Student: The target's only tryptophan sits in the binding site, on a strand just after two glutamates. The protein is a bacterial MqsA family antitoxin from a type II toxin-antitoxin system.

Its sequence is: MSDTSQICPICGGKKTKGKTTLSADLGSGVVVVREVEATICSQCGEEWIDDATARKLEDIVNDARVRQLQVEVAAMK

The starting nanobody is: QVQLQESGGGLVQAGGSLRLSCAASGTFSWNYRTGWYRQAPGKQREWVAGINSNGNTFYADFVKGRFTISRDNAKNTVFLQMNSLKPEDTAVYYCNRRSVLYSDDDAPWGKGTQVTVSS

Computed backbone of the complex, before any changes:
């Protein structure tokens, strides 16, 4: 699953490039990240985010938790 | 680390209904795409339904019209409402949110929840 095929390995549908918005409720606060780049299957909704993007998302959450932010809305990049 | 726990399974007669829950444990969880899957004895695990991060829902053909997936973001919980159940729906049902990581071969599956539909 490391290459960029156009066929979704879950359901056999078509994958296309897109963007999505993710949110995380930390209990003490909420983080929303817009414009997250992803490859999205139109049939099963599977969203593929590369390792670098996933790592950035974890860094954002970890920073918000350490700083005890109540609300953060960010855009990727 | 995200932990997912499936619940709501049980024994039901054909034509009946069950509601499955997929709860993320811990202090936080992104609202990643969540999928329901099932595995009957001797068969491969197959995709059943999904809800993506934008809230759009998707279903395999064999359950369309009978199952409904939904999400409560405030509780980090995804549900699968199963109506008009048939004996062929008998399986262990699993949920998974690991699709956002390209290395999903290492994604842990939970214990699942048994659904048994008697004729």
């Amino acid at each position: 699953m490391s290459d960029t095929s156009q066929i979704c390995p879950i359901c056999g549908g078509k994958k296309t490039k897109g963007k999505t918005t993710l949110s995380a409720d930390l209990g003490s606060g909420v983080v929303v990240v817009r414009e997250v780049e992803a490859t999205i299957c139109s049939q099963c909704g599977e969203e593929w985010i590369d390792d670098a993007t996933a790592r950035k998302l974890e860094d954002i959450v970890n920073d918000a938790r350490v700083r005890q932010l109540q609300v953060e809305v960010a855009a990727m990049k | 680390q995200v932990q997912l726990q499936e619940s709501g399974g049980g024994l039901v007669q054909a034509g009946g209904s069950l509601r499955l829950s997929c709860a993320a444990s811990g202090t936080f969880s992104w609202n990643y795409r969540t999928g329901w899957y099932r595995q009957a004895p001797g068969k491969q695990r197959e995709w059943v339904a999904g809800i993506n991060s934008n809230g759009n829902t998707f279903y395999a053909d064999f359950v369309k019209g009978r199952f409904t997936i939904s999400r409560d973001n405030a509780k980090n919980t995804v549900f699968l409402q199963m109506n008009s159940l048939k004996p062929e729906d008998t399986a262990v049902y699993y949920c998974n949110r690991r699709s956002v990581l390209y290395s999903d071969d290492d994604a842990p599956w939970g214990k699942g929840t048994q659904v048994t539909v008697s004729s």

Tutor: Every structure and binding effect here is computed, not measured. Numbering runs sequentially along each chain, with no antibody scheme. Substitutions are always in the binder, and the residues they touch are the target's.

Student: The first round puts aspartate in place of Phe28 in CDR1 and lysine in place of Phe58 in CDR2. What happens?

Tutor: Phe28 rests on target Leu26 and Val61, and Phe58 covers Ser42 through Gly45. The pair is predicted to be deleterious, and no reliable pose emerges. Charged groups probably replace these packing rings poorly.

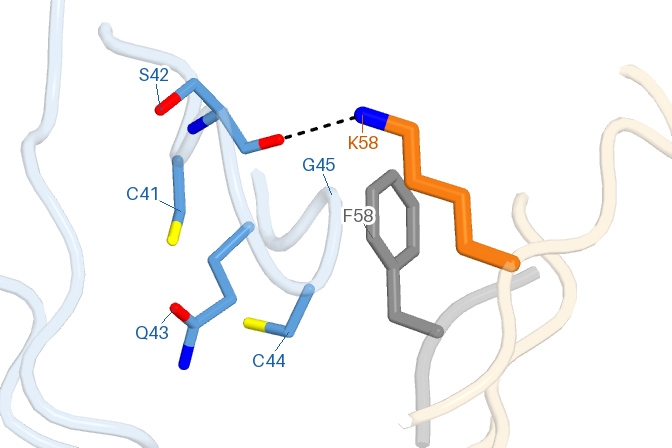
Lysine in place of Phe58 near target Cys41 through Gly45, with the old side chain gray, the new one orange and target residues blue. The close-ups each come from a single predicted structure, whose polar contacts are dashed; the description keeps to bonds found in a majority of the models.

Student: What about isoleucine in place of Asp104 in CDR3, against that tryptophan, Trp48?

Tutor: It is predicted to be neutral. Isoleucine also lies against Trp48, so charge seems unimportant here. The starting sequence remains the working design.

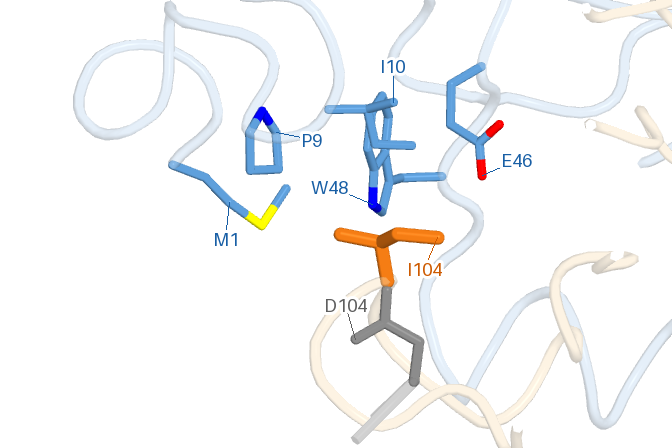
Isoleucine in place of Asp104, near target Ile10, Glu46 and Trp48.

Student: And proline in place of Gly50 with aspartate in place of Phe58, both in CDR2?

Tutor: Gly50 grazes target Cys44, within the stretch Phe58 covers. Computed binding goes down, with no dependable pose. Proline may strain the backbone, or the ring may again be missed.

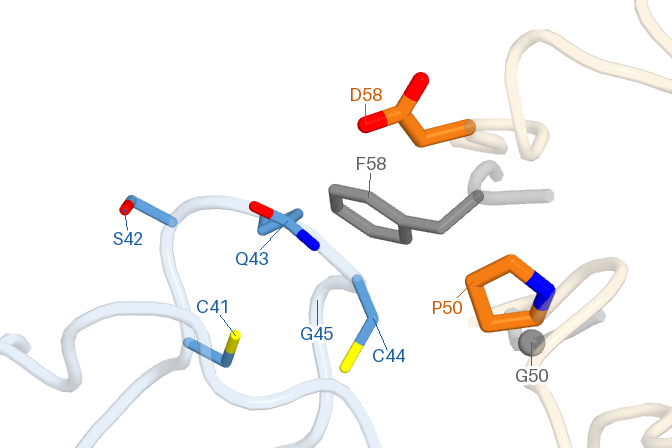
Proline and aspartate in place of Gly50 and Phe58, near target Cys41 through Gly45.

Student: Suppose lysines go in place of Ser29 in CDR1 and Ser99 in CDR3?

Tutor: Ser29 brushes target Ser23 through Asp25, and Ser99 has no lasting contact. The pair is predicted to be tolerated, without gain, and is not kept. Lys29 stays peripheral, while Lys99 forms a backbone hydrogen bond with Ile49. Neither charge appears to find a partner.

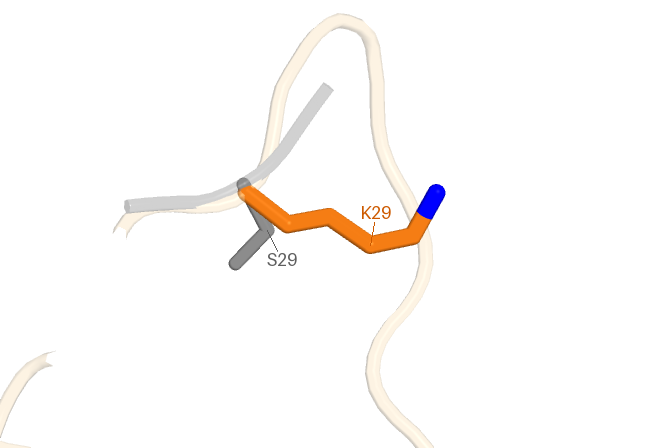
Lysine in place of Ser29, with no target residue close enough to draw.

Student: How about tyrosine in place of Arg33 in CDR1 and glutamine in place of Asn52 in CDR2?

Tutor: Arg33 lies along target Gly45 through Glu47, forming a salt bridge with Glu46, and Asn52 touches Gly45. Computed binding goes up sharply, and both enter the working design. Tyr33 covers Cys44 through Glu47 and hydrogen-bonds to the Cys44 backbone. The longer Gln52 bonds to the Gly45 backbone and reaches Glu47. Together, these bonds plausibly outweigh an exposed salt bridge.

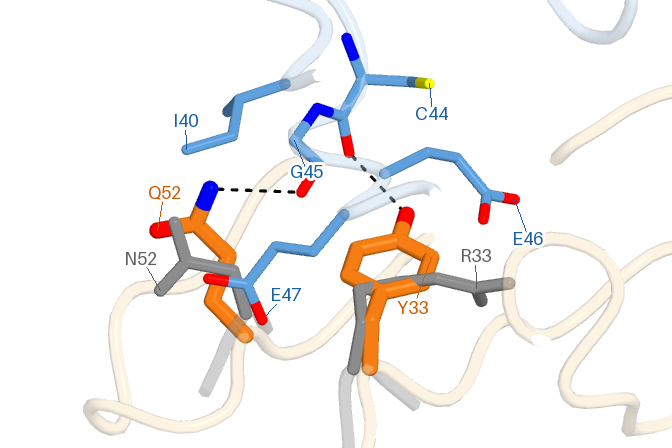
Tyrosine and glutamine in place of Arg33 and Asn52, near target Cys44 through Glu47.

Student: What does phenylalanine in place of Asn31 in CDR1 do?

Tutor: Asn31 hydrogen-bonds to the backbone and side chain of target Ser23. The substitution is predicted to be beneficial and is kept. The pose shifts, and Phe31 nestles against Leu22, Ser23, Ala24, Leu57 and Val61, while binder Phe28 loses its packing. Burying a ring in this largely hydrophobic patch between strand and helix likely explains the gain.

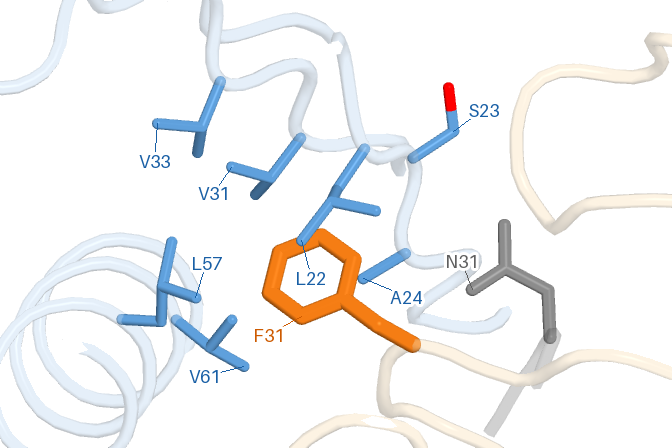
Phenylalanine in place of Asn31, near target Leu22, Ala24, Leu57 and Val61.

Student: Next, proline in place of Ser53 in CDR2 and asparagine in place of Val100 in CDR3?

Tutor: Ser53 bonds to the target's Ser23 backbone, and Val100 contacts Leu22, Glu47 and Ile49. This scores far below the working design. In a shifted pose, Pro53 touches Leu22 and Asn100 only skims Trp48 and Ile49. Losing a hydrogen-bond donor and nonpolar packing could both matter.

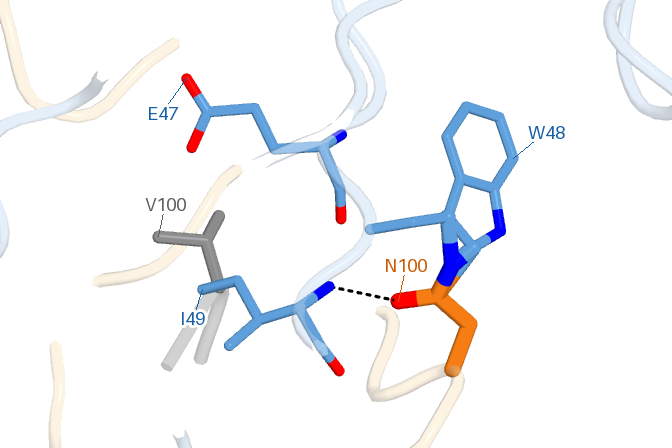
Asparagine in place of Val100, near target Glu47, Trp48 and Ile49.

Student: What of tyrosine in place of Trp30 and leucine in place of Tyr33, both in CDR1?

Tutor: Trp30 leans on target Val61, and Tyr33 holds Cys44 through Glu46. The pair is predicted to be severely damaging, leaving the pose uncertain. Leucine cannot make tyrosine's side-chain hydrogen bond, which may contribute.

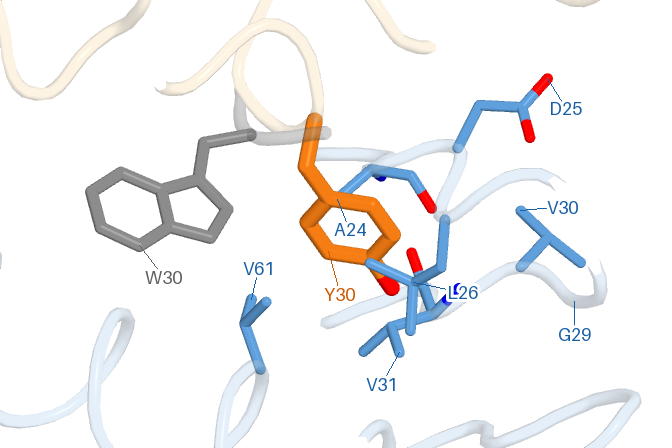
Tyrosine in place of Trp30, overlaid on the earlier pose near target Ala24, Leu26 and Val61.

Student: And tyrosine in place of Phe31, with lysine in place of Arg98 in CDR3?

Tutor: Phe31 fills the hydrophobic patch, while Arg98 pairs with target Glu46 and bonds to the Glu47 backbone. Computed binding goes down steeply. Lys98 preserves both interactions, but Tyr31 retains only Ser23. That suggests the patch rejects a hydroxyl, though the substitutions are not separated.

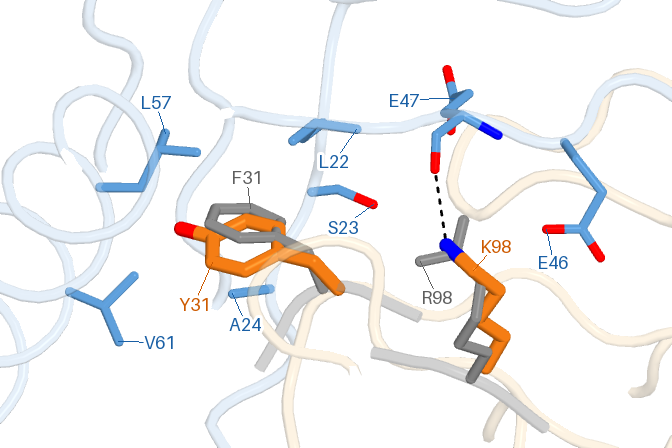
Tyrosine and lysine in place of Phe31 and Arg98, near target Ser23, Glu46, Glu47 and Leu57.

Student: How do phenylalanine in place of Trp30 and tyrosine in place of Phe58 fare?

Tutor: Trp30 touches target Val61, and Phe58 now covers Gln43 through Gly45. They are predicted to be strongly deleterious. Tyr58 keeps those contacts, while Phe30 settles on the patch Phe31 uses, perhaps competing with it. Binder framework residues Tyr37 and Trp47 also lose target Ile10 and Cys11, respectively.

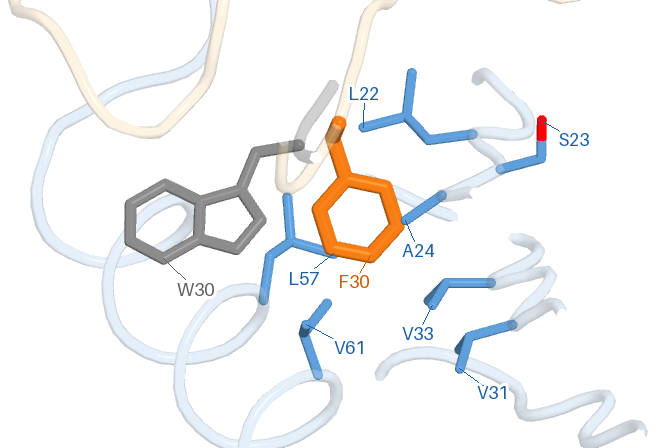
Phenylalanine in place of Trp30, near target Leu22, Val33, Leu57 and Val61.

Student: Take tyrosine in place of Phe28 and histidine in place of Phe31. What follows?

Tutor: Phe28 now only grazes target Asp25, while Phe31 occupies the patch. The variant scores far below the working design. The pose moves, and Tyr28 reaches Leu26 and Val61 and bonds to Glu58, but His31 makes just a backbone bond with Ser23. Histidine is probably too polar for the patch.

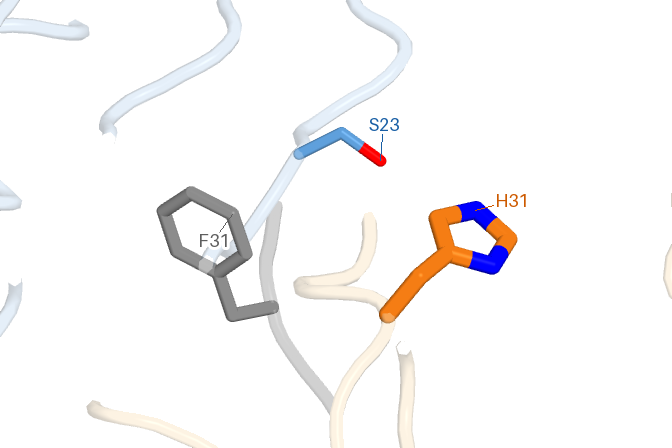
Histidine in place of Phe31, beside target Ser23.

Student: In CDR3, what about proline in place of Arg98 and lysine in place of Tyr102?

Tutor: Arg98 grips target Glu46 and Glu47, and Tyr102 hydrogen-bonds to Glu58. Computed binding goes far down, without a trustworthy pose. Proline cannot form the salt bridge and may distort the loop.

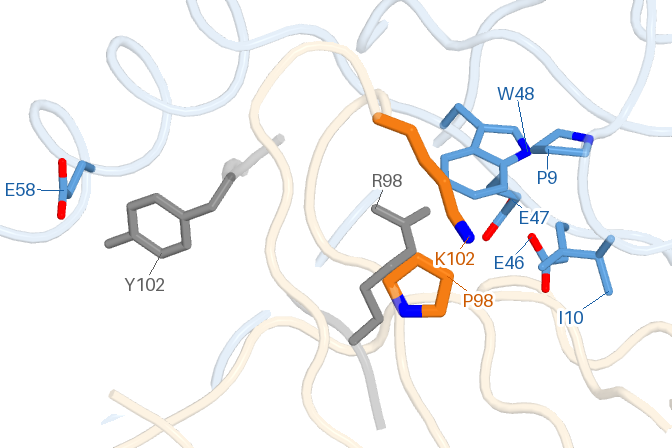
Proline and lysine in place of Arg98 and Tyr102, near target Glu46, Glu47 and Glu58.

Student: Suppose alanine goes in place of Phe31 and phenylalanine in place of Tyr33?

Tutor: Phe31 spans the patch, and Tyr33 bonds to target Cys44. The pair is predicted to be highly damaging. In an altered pose, Ala31 has only a backbone bond with Ser23, and Phe33 covers Gly45 through Glu47 without the Cys44 bond. The missing bulk and hydroxyl may each cost something.

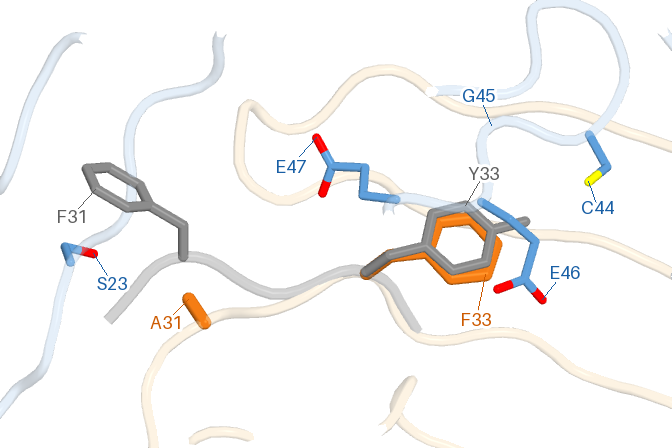
Alanine and phenylalanine in place of Phe31 and Tyr33, near target Ser23 and Cys44 through Glu47.

Student: And tyrosine in place of Asn54 in CDR2, with proline in place of Tyr102?

Tutor: Asn54 bonds to the target's Thr21 backbone, and Tyr102 to Glu58. This is predicted to be advantageous, and both join the working design. Tyr54 lies on Thr21 and Val32, Pro102 fits against Ile49, Asp50, Asp51 and Ala54, and binder Val100 gains a backbone bond with Ile49. Broader packing and a stiffer CDR3 are both plausible causes.

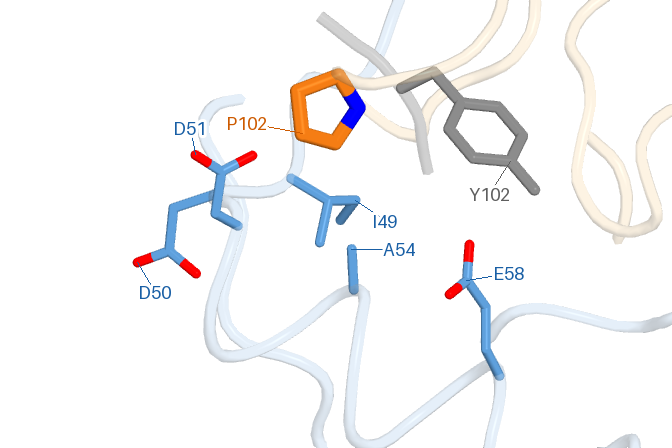
Proline in place of Tyr102, near target Ile49 through Asp51, Ala54 and Glu58.

Student: What if asparagines return in place of Phe31 and Gln52?

Tutor: Phe31 sits in the patch, and Gln52 bonds to target Gly45 and Glu47. Computed binding goes down sharply. Asn31 bonds to the Thr21 and Ser23 backbones and touches Leu22 but misses the helix, while Asn52 has no stable contact. Both seem too short for the roles they inherit.

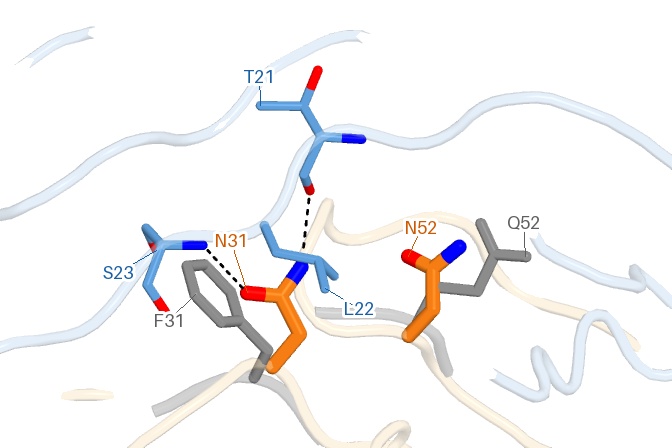
Asparagines in place of Phe31 and Gln52, with target Thr21, Leu22 and Ser23.

Student: How about methionine in place of Phe31 and histidine in place of Tyr33?

Tutor: The existing rings cover the patch and target Cys44 through Glu46. The variant scores far below the working design. Met31 keeps most of the patch but loses Val61, and His33 keeps the Cys44 bond but rests only on Glu46. Thinner packing may contribute, but hardly explains so large a drop.

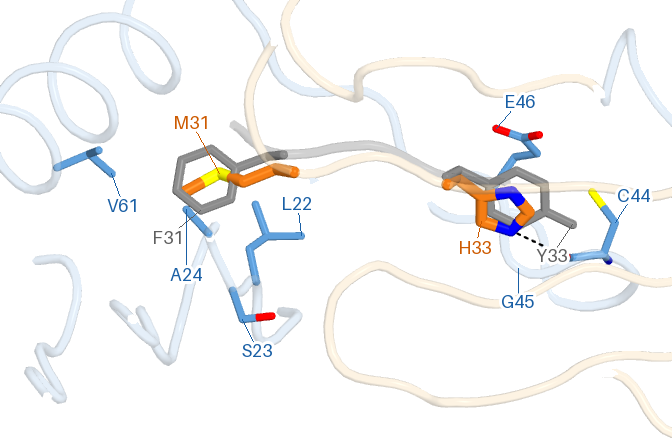
Methionine and histidine in place of Phe31 and Tyr33, near target Leu22, Cys44, Glu46 and Val61.

Student: And arginine back in place of Tyr33, with asparagine in place of Tyr54?

Tutor: Tyr33 covers target Cys44 through Glu46, and Tyr54 touches Thr21 and Val32. The pair is predicted to be deleterious. Arg33 bonds to Cys44 and regains the Glu46 salt bridge, and Asn54 bonds to Thr21. These polar links apparently fail to replace the rings' packing.

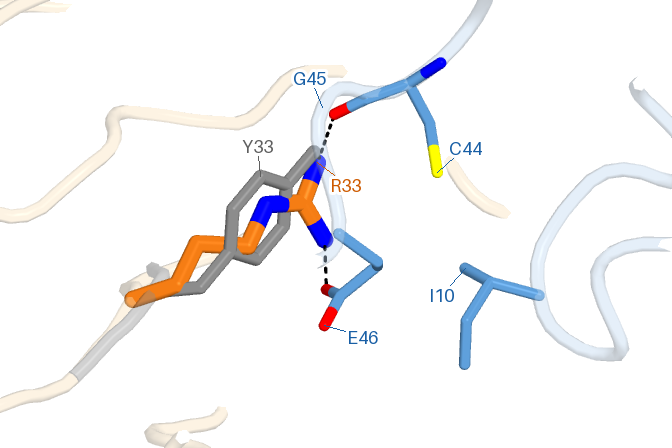
Arginine in place of Tyr33, near target Ile10 and Cys44 through Glu46.

Student: What about asparagine in place of Gln52 and tyrosine in place of Pro102?

Tutor: Gln52 links target Gly45 and Glu47, while Pro102 meets Ile49 through Asp51 and Ala54. Computed binding goes down greatly, and no pose is convincing. Shorter reach at 52 and a looser CDR3 are possible reasons.

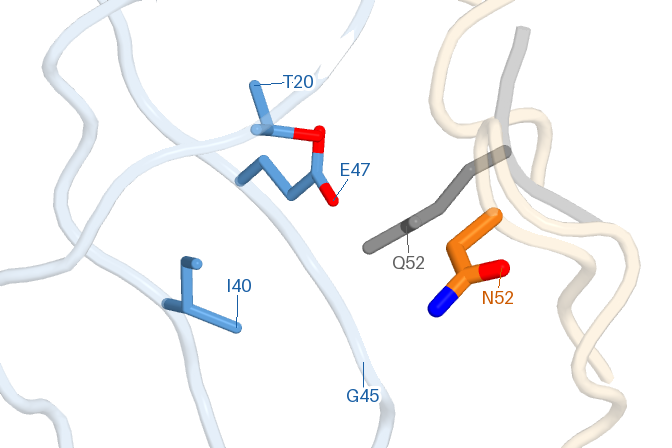
Asparagine in place of Gln52, near target Thr20, Ile40, Gly45 and Glu47.

Student: And asparagine in place of Tyr33 with valine in place of Arg98?

Tutor: Tyr33 bonds to target Cys44, and Arg98 engages Glu46, Glu47 and Trp48. This scores below the working design. Asn33 finds hydrogen bonds to Gly45 and Glu47, but Val98 scarcely reaches Glu46. The new bonds probably cannot repay the lost ring and salt bridge.

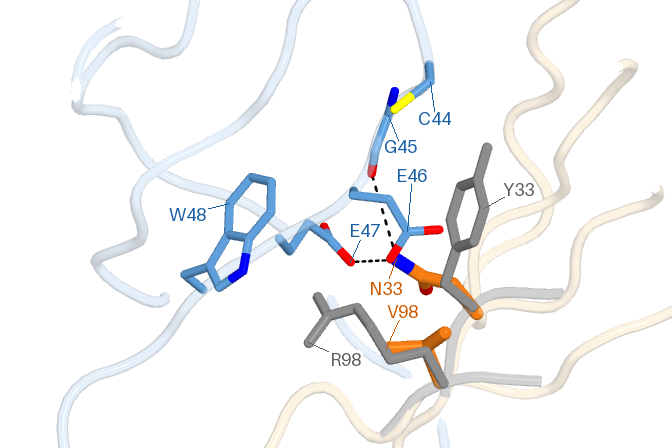
Asparagine and valine in place of Tyr33 and Arg98, near target Cys44 through Trp48.

Student: Which design comes out best overall?

Tutor: The one carrying Phe31, Tyr33, Gln52, Tyr54 and Pro102. Its predicted binding is far above the start's, with a confidently modelled interface.

Its sequence is: QVQLQESGGGLVQAGGSLRLSCAASGTFSWFYYTGWYRQAPGKQREWVAGIQSYGNTFYADFVKGRFTISRDNAKNTVFLQMNSLKPEDTAVYYCNRRSVLPSDDDAPWGKGTQVTVSS

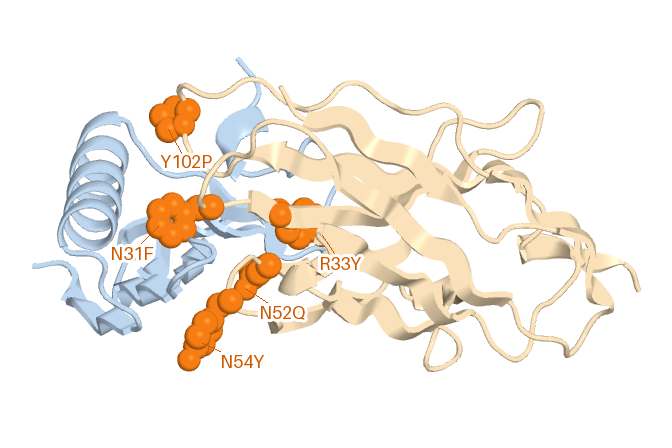
The whole final complex, with the target pale blue, the binder pale orange and side chains that differ from the start as orange spheres.

Student: So what does this target want from a binder?

Tutor: The predictions favor a nonpolar ring at binder position 31, against target Leu22, Ala24, Leu57 and Val61. That is the only gain traced to a single substitution, so the rest is less certain. Along target Cys44 through Trp48, they favor tyrosine at 33 and glutamine at 52, which combine packing with hydrogen bonds to the target's backbone, and a positive side chain at 98 for Glu46. Tyrosine at 54, valine at 100 and proline at 102 extend the packing, and the binder's Trp30, Ser53, Phe58 and framework Tyr37 and Trp47 look worth preserving.

They argue against smaller or more polar residues at 31, shortening 52, charges at 58, and proline at 50, 53 or 98, although each of these comes paired with another substitution. Even swaps between aromatic residues in CDR1 deserve caution.